Interviewer: What is the target, and where is the site?

Designer: It is a VOC domain-containing protein. The site spans strands, loops and a helix near its C-terminus.

Interviewer: The target sequence is: MLTVLPIRYVADIEASRSFYTGLGLIFRSEESVPVWAHLAAGAGAVGLHDASVSKGRPAGTVELGFSTDEKLEDVAARLTAAGYAHELVEEDFGRSIRVTDPDGVVVQIQEIDTDTMRRAQSLL

The starting minibinder, 63 residues long, is: RIDERDFETLSSAELVSKLEEILALPELTPEDEERFKALAAVFARRGGYFEIDPYKVLERRRR

The two are predicted to dock like this:
Amino acid sequence: MLTVLPIRYVADIEASRSFYTGLGLIFRSEESVPVWAHLAAGAGAVGLHDASVSKGRPAGTVELGFSTDEKLEDVAARLTAAGYAHELVEEDFGRSIRVTDPDGVVVQIQEIDTDTMRRAQSLL
Amino acid sequence: RIDERDFETLSSAELVSKLEEILALPELTPEDEERFKALAAVFARRGGYFEIDPYKVLERRRR
Repeated sequence: MLTVLPIRYVADIEASRSFYTGLGLIFRSEESVPVWAHLAAGAGAVGLHDASVSKGRPAGTVELGFSTDEKLEDVAARLTAAGYAHELVEEDFGRSIRVTDPDGVVVQIQEIDTDTMRRAQSLL
Repeated sequence: RIDERDFETLSSAELVSKLEEILALPELTPEDEERFKALAAVFARRGGYFEIDPYKVLERRRR
């Protein structure tokens, strides 16, 4: 299942987290690390990403995105069967499928591997 | 000499597992330390969430 996960690239995670929790979003510490705050918003979430560690996405950037609990290989197979060109990419937060929409906008379907993120954080 | 190109095909979960395996060894040889640095370099090139400084990590282990 795909779940909506728009991403805000932000200058100050703590300030933005305070703003969005003040709007009523719910911080999920178990799904967050210092450079990424997961804020639940109903069935979906908003991700706050530290812009200083995100090349090419300055503070203020918004990207449409999705998370999934499906295996990305299964999502990719479904996209191939439906005729959608896509790219499977290894990220340090997990894997991502990139799909370009009809207006040329790249959207991501993300497998966020919280265990790998926490383990990588512990190596720091 | 270690060829980092072989490590570039590993998933990020596999890279982290290999880094953890090296740190779990009772003693690190110079070759183990070079392998650790090579794996950390591949991981660092992927994204911006985590910057692993292998020299800091190895120094901390030696203490």

How are swaps in the binder judged?

Designer: Structures and outcomes are all computed, not measured. Each step is compared with the parent, the best design so far.

Interviewer: The first step puts arginine in place of Glu20 and isoleucine in place of Phe50. What happens?

Designer: The starting binder has no reliable placement, so neither residue, in helix 2 and a loop respectively, has assignable contacts. The pair is inferior by the score, and the placement stays uncertain.

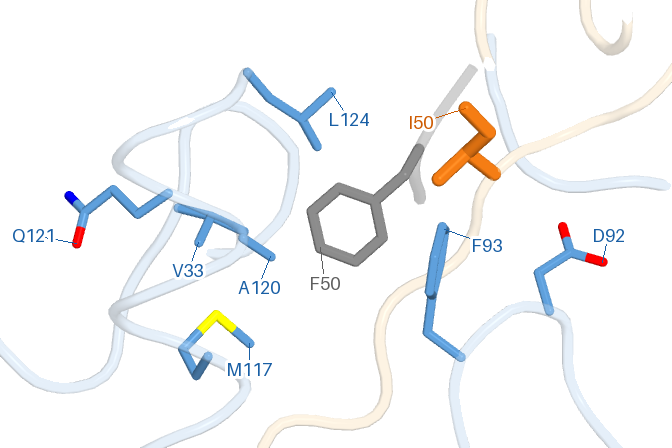
Isoleucine in place of Phe50, with the old side chain gray, the new one orange, and target residues including Val33 and Met117 blue. The close-ups each come from a single predicted structure, whose polar contacts are dashed; some don't hold up in repeat predictions, and the text doesn't count them.

Interviewer: And tyrosine in place of Gly47, in that loop?

Designer: Predicted binding is about the same, still without a dependable pose.

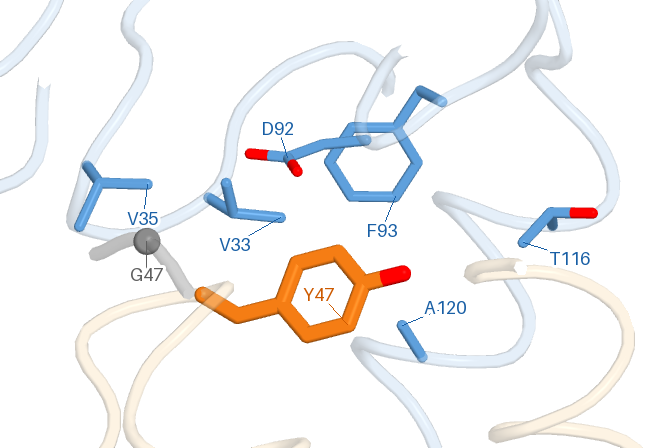
Tyrosine in place of Gly47, old binder overlaid on the new pose, with target Asp92 and Phe93.

Interviewer: Glutamate in place of Phe43, in helix 3, with methionine in place of the loop's Ile52?

Designer: They are predicted to weaken binding. No trustworthy contacts explain why.

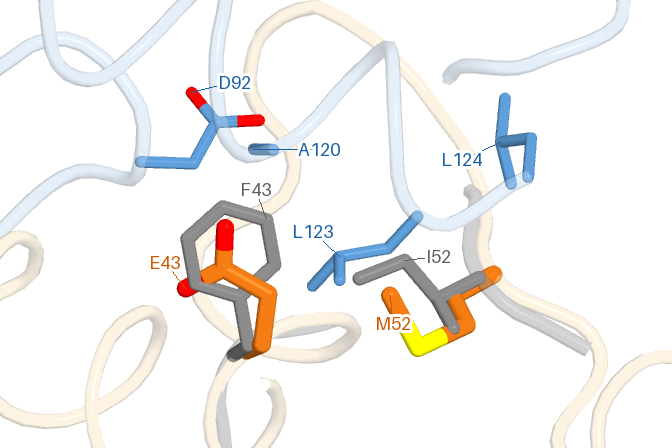
Glutamate and methionine in place of Phe43 and Ile52, old binder overlaid, with target Asp92 and Leu123.

Interviewer: Isoleucine in place of Val16, in helix 2, and valine in place of the loop's Tyr49?

Designer: The variant is roughly level by the score, its position unresolved.

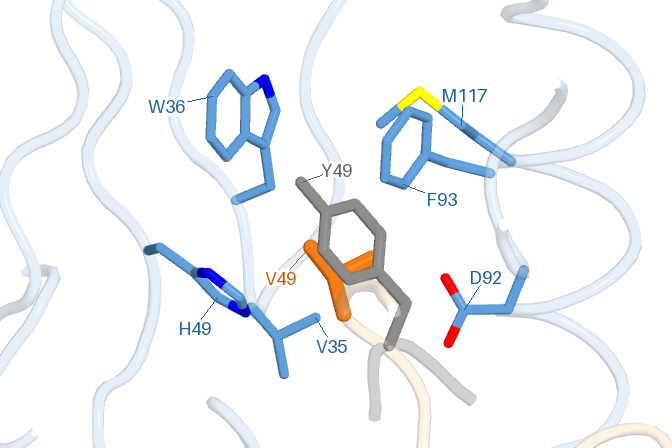
Valine in place of Tyr49, with target Trp36 and Phe93.

Interviewer: Phenylalanine in place of Arg46, in helix 3, and leucine in place of Val57, in helix 4?

Designer: That design is predicted to bind more weakly, again without a settled pose. The start remains the parent.

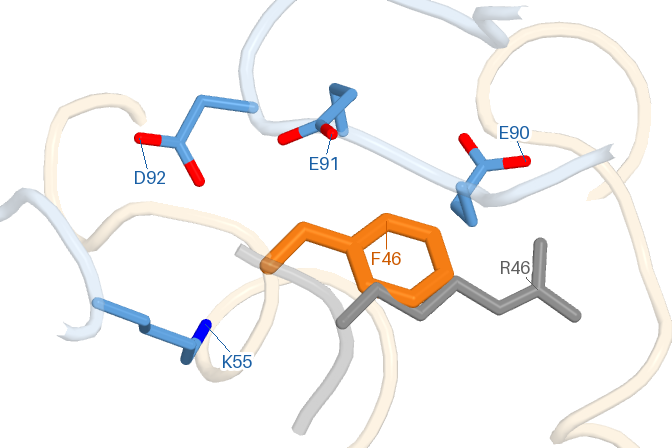
Phenylalanine in place of Arg46, with target Glu90 and Glu91.

Interviewer: What about asparagine in place of the loop's Glu51?

Designer: It is superior by the score and becomes the parent. A credible pose appears, with Asn51 hydrogen-bonding backbone to backbone with target Val53 and resting against target Lys55. Since that bond needs no particular side chain, asparagine may help by favoring a suitable loop shape.

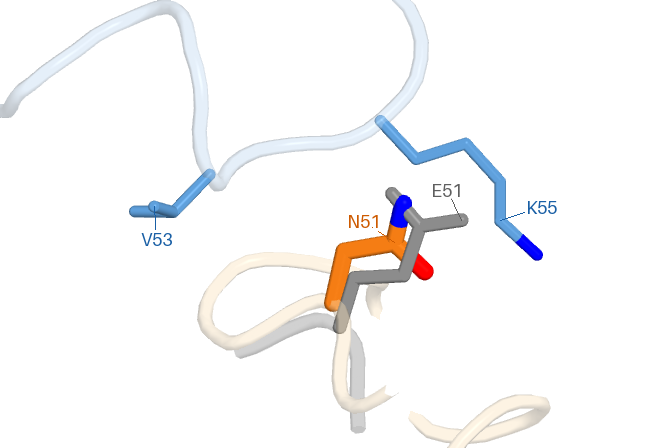
Asparagine in place of Glu51, old binder overlaid, with target Val53 and Lys55.

Interviewer: Leucine in place of Tyr49, and isoleucine in place of Val57?

Designer: Tyr49 lies against target Arg57, Asp92 and Phe93 and hydrogen-bonds to target Arg57 and Gln108. The binder's Val57 grazes target Leu123. The swaps are predicted to strengthen binding, and both are kept. Leu49 nestles among target Val35, Trp36, His49, Phe93 and Met117, retaining backbone bonds to His49 and Asp92, while Ile57 still only grazes. Leucine probably suits this largely hydrophobic pocket, though neighboring backbone bonds also rearrange and neither swap is isolated.

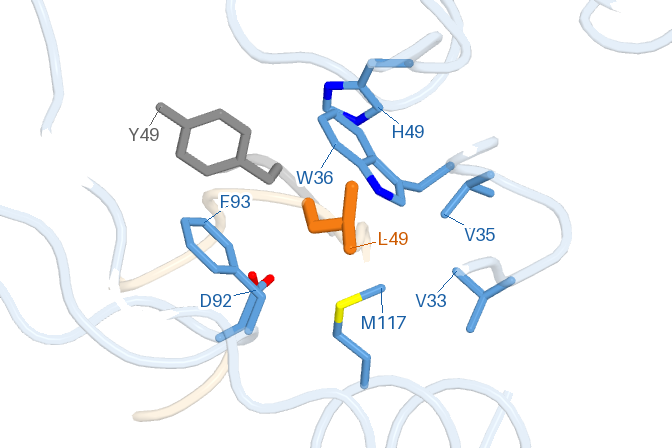
Leucine in place of Tyr49, with target Val35, Trp36 and Phe93.

Interviewer: Serine in place of both Ala13 and Gly48?

Designer: Ala13, in helix 2, brushes target Asp113, Thr116 and Arg119, and the loop's Gly48 bonds through its backbone to target Asp92. The result is far inferior by the score. Ser13 gains a hydrogen bond to target Arg119, but Ser48 scarcely reaches Asp92, and binder Ser12 and Phe43 lose their packing against it. Those losses may outweigh the gains.

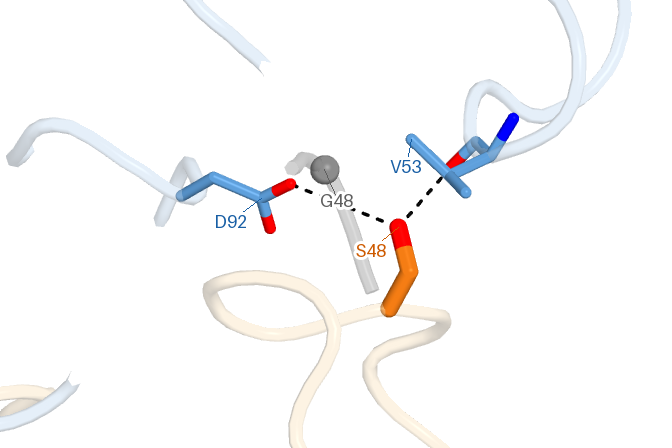
Serine in place of Gly48, old binder overlaid, with target Val53 and Asp92.

Interviewer: Tryptophan in place of Glu20, and tyrosine in place of Arg60?

Designer: Glu20 forms a salt bridge with target Arg119, while Arg60, in helix 4, hydrogen-bonds to the backbone of target Leu123 and Leu124. This variant is predicted to bind much more weakly. The pose changes, with Trp20 against target Ala120 and Leu123, and Tyr60 against target Val35, Val53 and Leu124. Aromatic packing seems a poor substitute for those polar links.

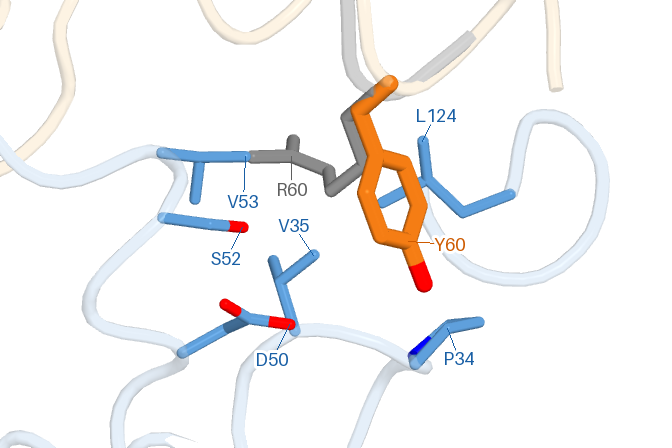
Tyrosine in place of Arg60, old binder overlaid, with target Val35, Val53 and Leu124.

Interviewer: Valine in place of Leu19, arginine in place of Glu20, phenylalanine in place of Leu49, and tyrosine in place of Arg60?

Designer: Leu19, in helix 2, leans on target Leu123; the others hold the salt bridge, pocket and backbone bonds just described. The set is predicted to weaken binding greatly, and no reliable pose survives. Repulsion from target Arg119 or crowding in the pocket could contribute.

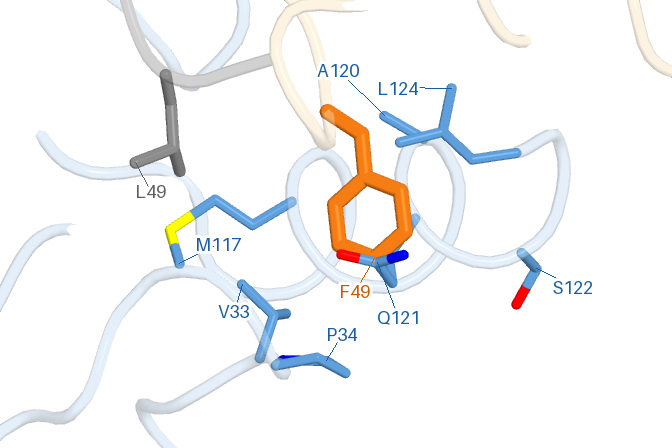
Phenylalanine in place of Leu49, overlaid on the earlier pose, with target Val33 and Met117.

Interviewer: Valine in place of both Phe50 and Ile52?

Designer: Phe50 spreads across a target patch including Val33, Met117, Ala120 and Gln121, and Ile52 meets target Leu124. By the score, this is far inferior. The placement becomes uncertain, perhaps because the smaller valines cannot cover that surface.

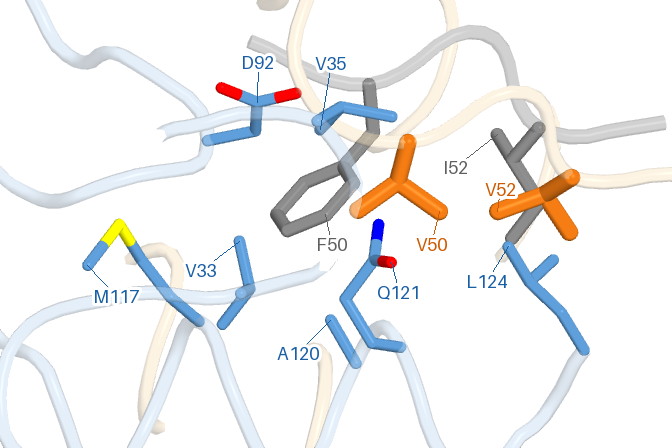
Valine in place of Phe50 and Ile52, with target Val33, Met117 and Leu124.

Interviewer: Glutamine in place of Lys18, alanine in place of Pro30, serine in place of Gly48, and leucine in place of Ile52?

Designer: Lys18 and Pro30, in helices 2 and 3, make no lasting target contact; Gly48 and Ile52 touch target Asp92 and Leu124 respectively. The design is predicted to bind more tightly, so all four carry forward. The Ser48 backbone bonds to target His49 and Asp92, and Leu52 reaches target Leu123 as well as Leu124. Either might help, but credit cannot be assigned. Serine at 48 evidently fits in this company, despite the earlier result alongside Ser13.

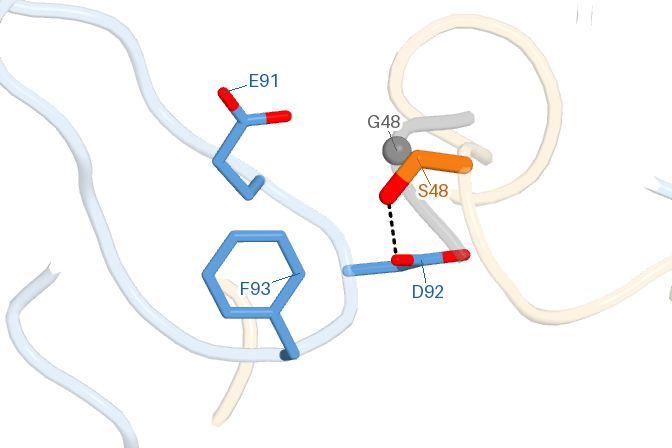
Serine in place of Gly48, with target Glu91, Asp92 and Phe93.

Interviewer: Arginine in place of Ala44, and glutamate in place of Tyr55?

Designer: Ala44, in helix 3, skims target Lys55, and binder Tyr55, in helix 4, has no consistent target partner. The pair is superior by the score and joins the parent. Contacts are essentially unchanged, so they don't explain the gain.

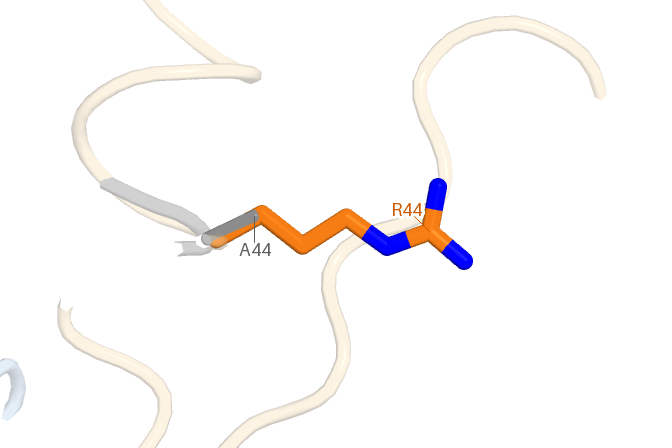
Arginine in place of Ala44, with no target residue near enough to draw.

Interviewer: Asparagine in place of Ser12, methionine in place of Leu19, leucine in place of Phe43, and tyrosine in place of Arg46?

Designer: Ser12, in helix 2, bonds to the backbone of target Glu91. Leu19 touches target Leu123, Phe43 rests on target Asp92 and Ala120, and Arg46 forms a salt bridge with target Glu90. Together the swaps are predicted to weaken binding sharply, leaving no dependable pose. Losing the charge pair is one plausible cause.

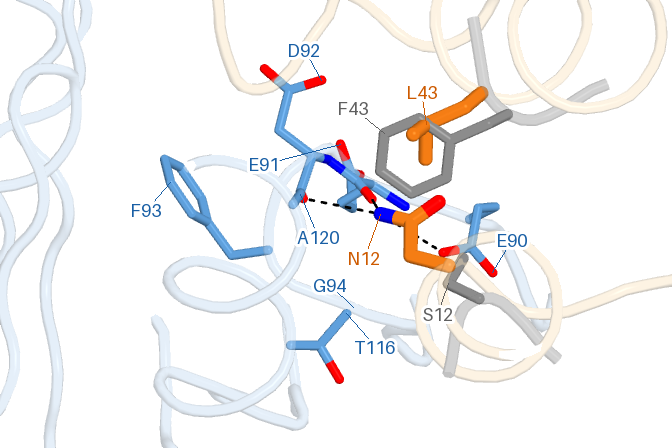
Asparagine and leucine in place of Ser12 and Phe43, with target Glu91, Asp92 and Ala120.

Interviewer: Alanine in place of Ser12, and valine in place of Phe50?

Designer: Ser12 has that hydrogen bond, and Phe50 covers its broad patch. The variant is predicted to bind far more weakly. Ala12, lacking a hydroxyl, loses the bond, Val50's packing shrinks to target Ala120, and binder Arg46 loses its salt bridge. Each loss may matter.

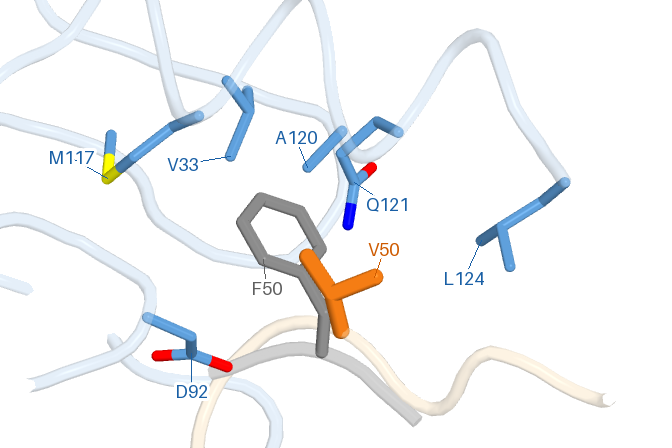
Valine in place of Phe50, with target Val33, Met117 and Ala120.

Interviewer: Valine in place of both Leu49 and Ile57?

Designer: Leu49 fills its pocket, while Ile57 brushes target Leu123. This step is inferior by the score. Val49 keeps the backbone bond to target Asp92 but packs only against Phe93, suggesting it is too short. Its apparent harmlessness earlier comes in a binder with no settled pose.

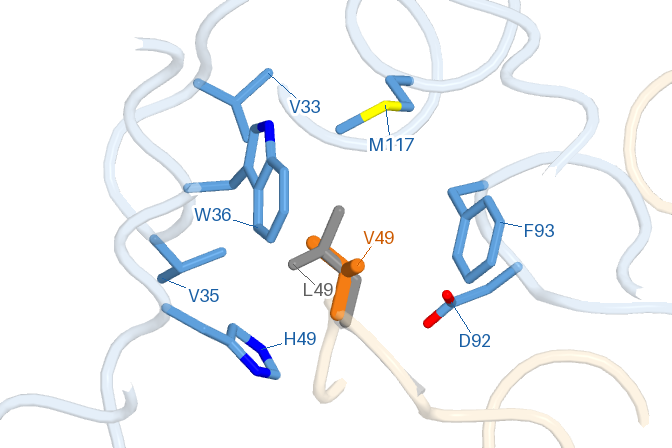
Valine in place of Leu49, with target Trp36, Phe93 and Met117.

Interviewer: Lysine in place of Arg61?

Designer: Arg61, in helix 4, makes no persistent target contact. Predicted binding hardly changes, and Lys61 is equally uninvolved. The parent stays.

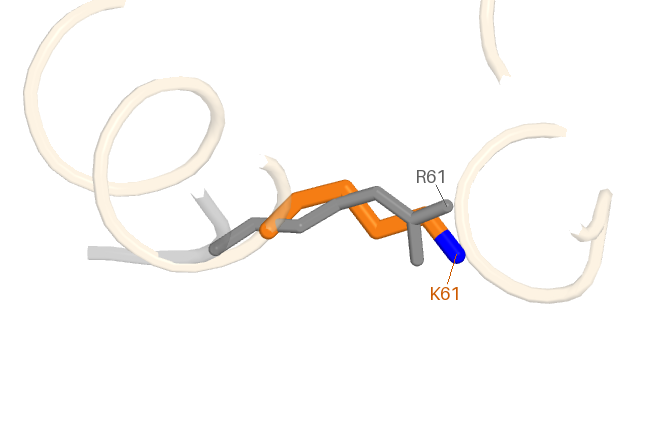
Lysine in place of Arg61, with no target residue near enough to draw.

Interviewer: Which design is best overall?

Designer: The one carrying Gln18, Ala30, Arg44, Ser48, Leu49, Asn51, Leu52, Glu55 and Ile57. It is far superior to the start by the score, with a confidently predicted interface. Its sequence is: RIDERDFETLSSAELVSQLEEILALPELTAEDEERFKALAAVFRRRGSLFNLDPEKILERRRR

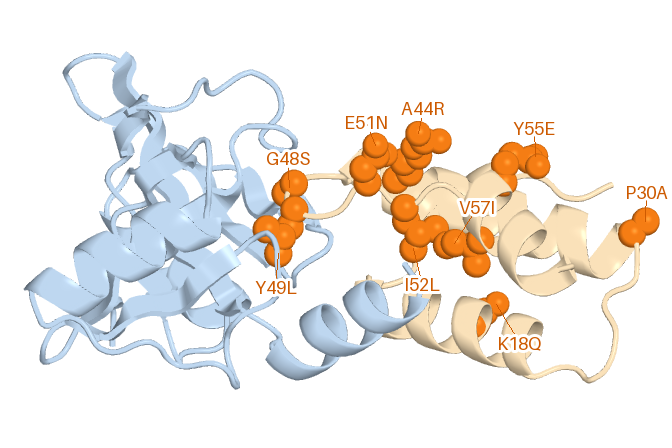
The final complex, target pale blue and binder pale orange, with side chains that differ from the start as orange spheres.

Interviewer: So what does this target want from a binder?

Designer: The predictions favor a loop that combines backbone hydrogen bonds to target Asp92 with hydrophobic packing: leucine at 49 in the pocket by target Trp36 and Phe93, phenylalanine at 50 across target Val33 and Met117, and leucine at 52 against target Leu123 and Leu124. At 51 they prefer asparagine to glutamate, the only gain traced to a single swap.

Around that loop, binder Val16, Leu19 and Phe43 add nonpolar packing. The modelled polar anchors are Ser12 to the backbone of target Glu91, Glu20 to target Arg119, Arg46 to target Glu90, and Arg60 to the target's C-terminal backbone. The predictions disfavor shrinking 49 or 50 to valine and trading away those anchors, although this evidence comes from combined swaps.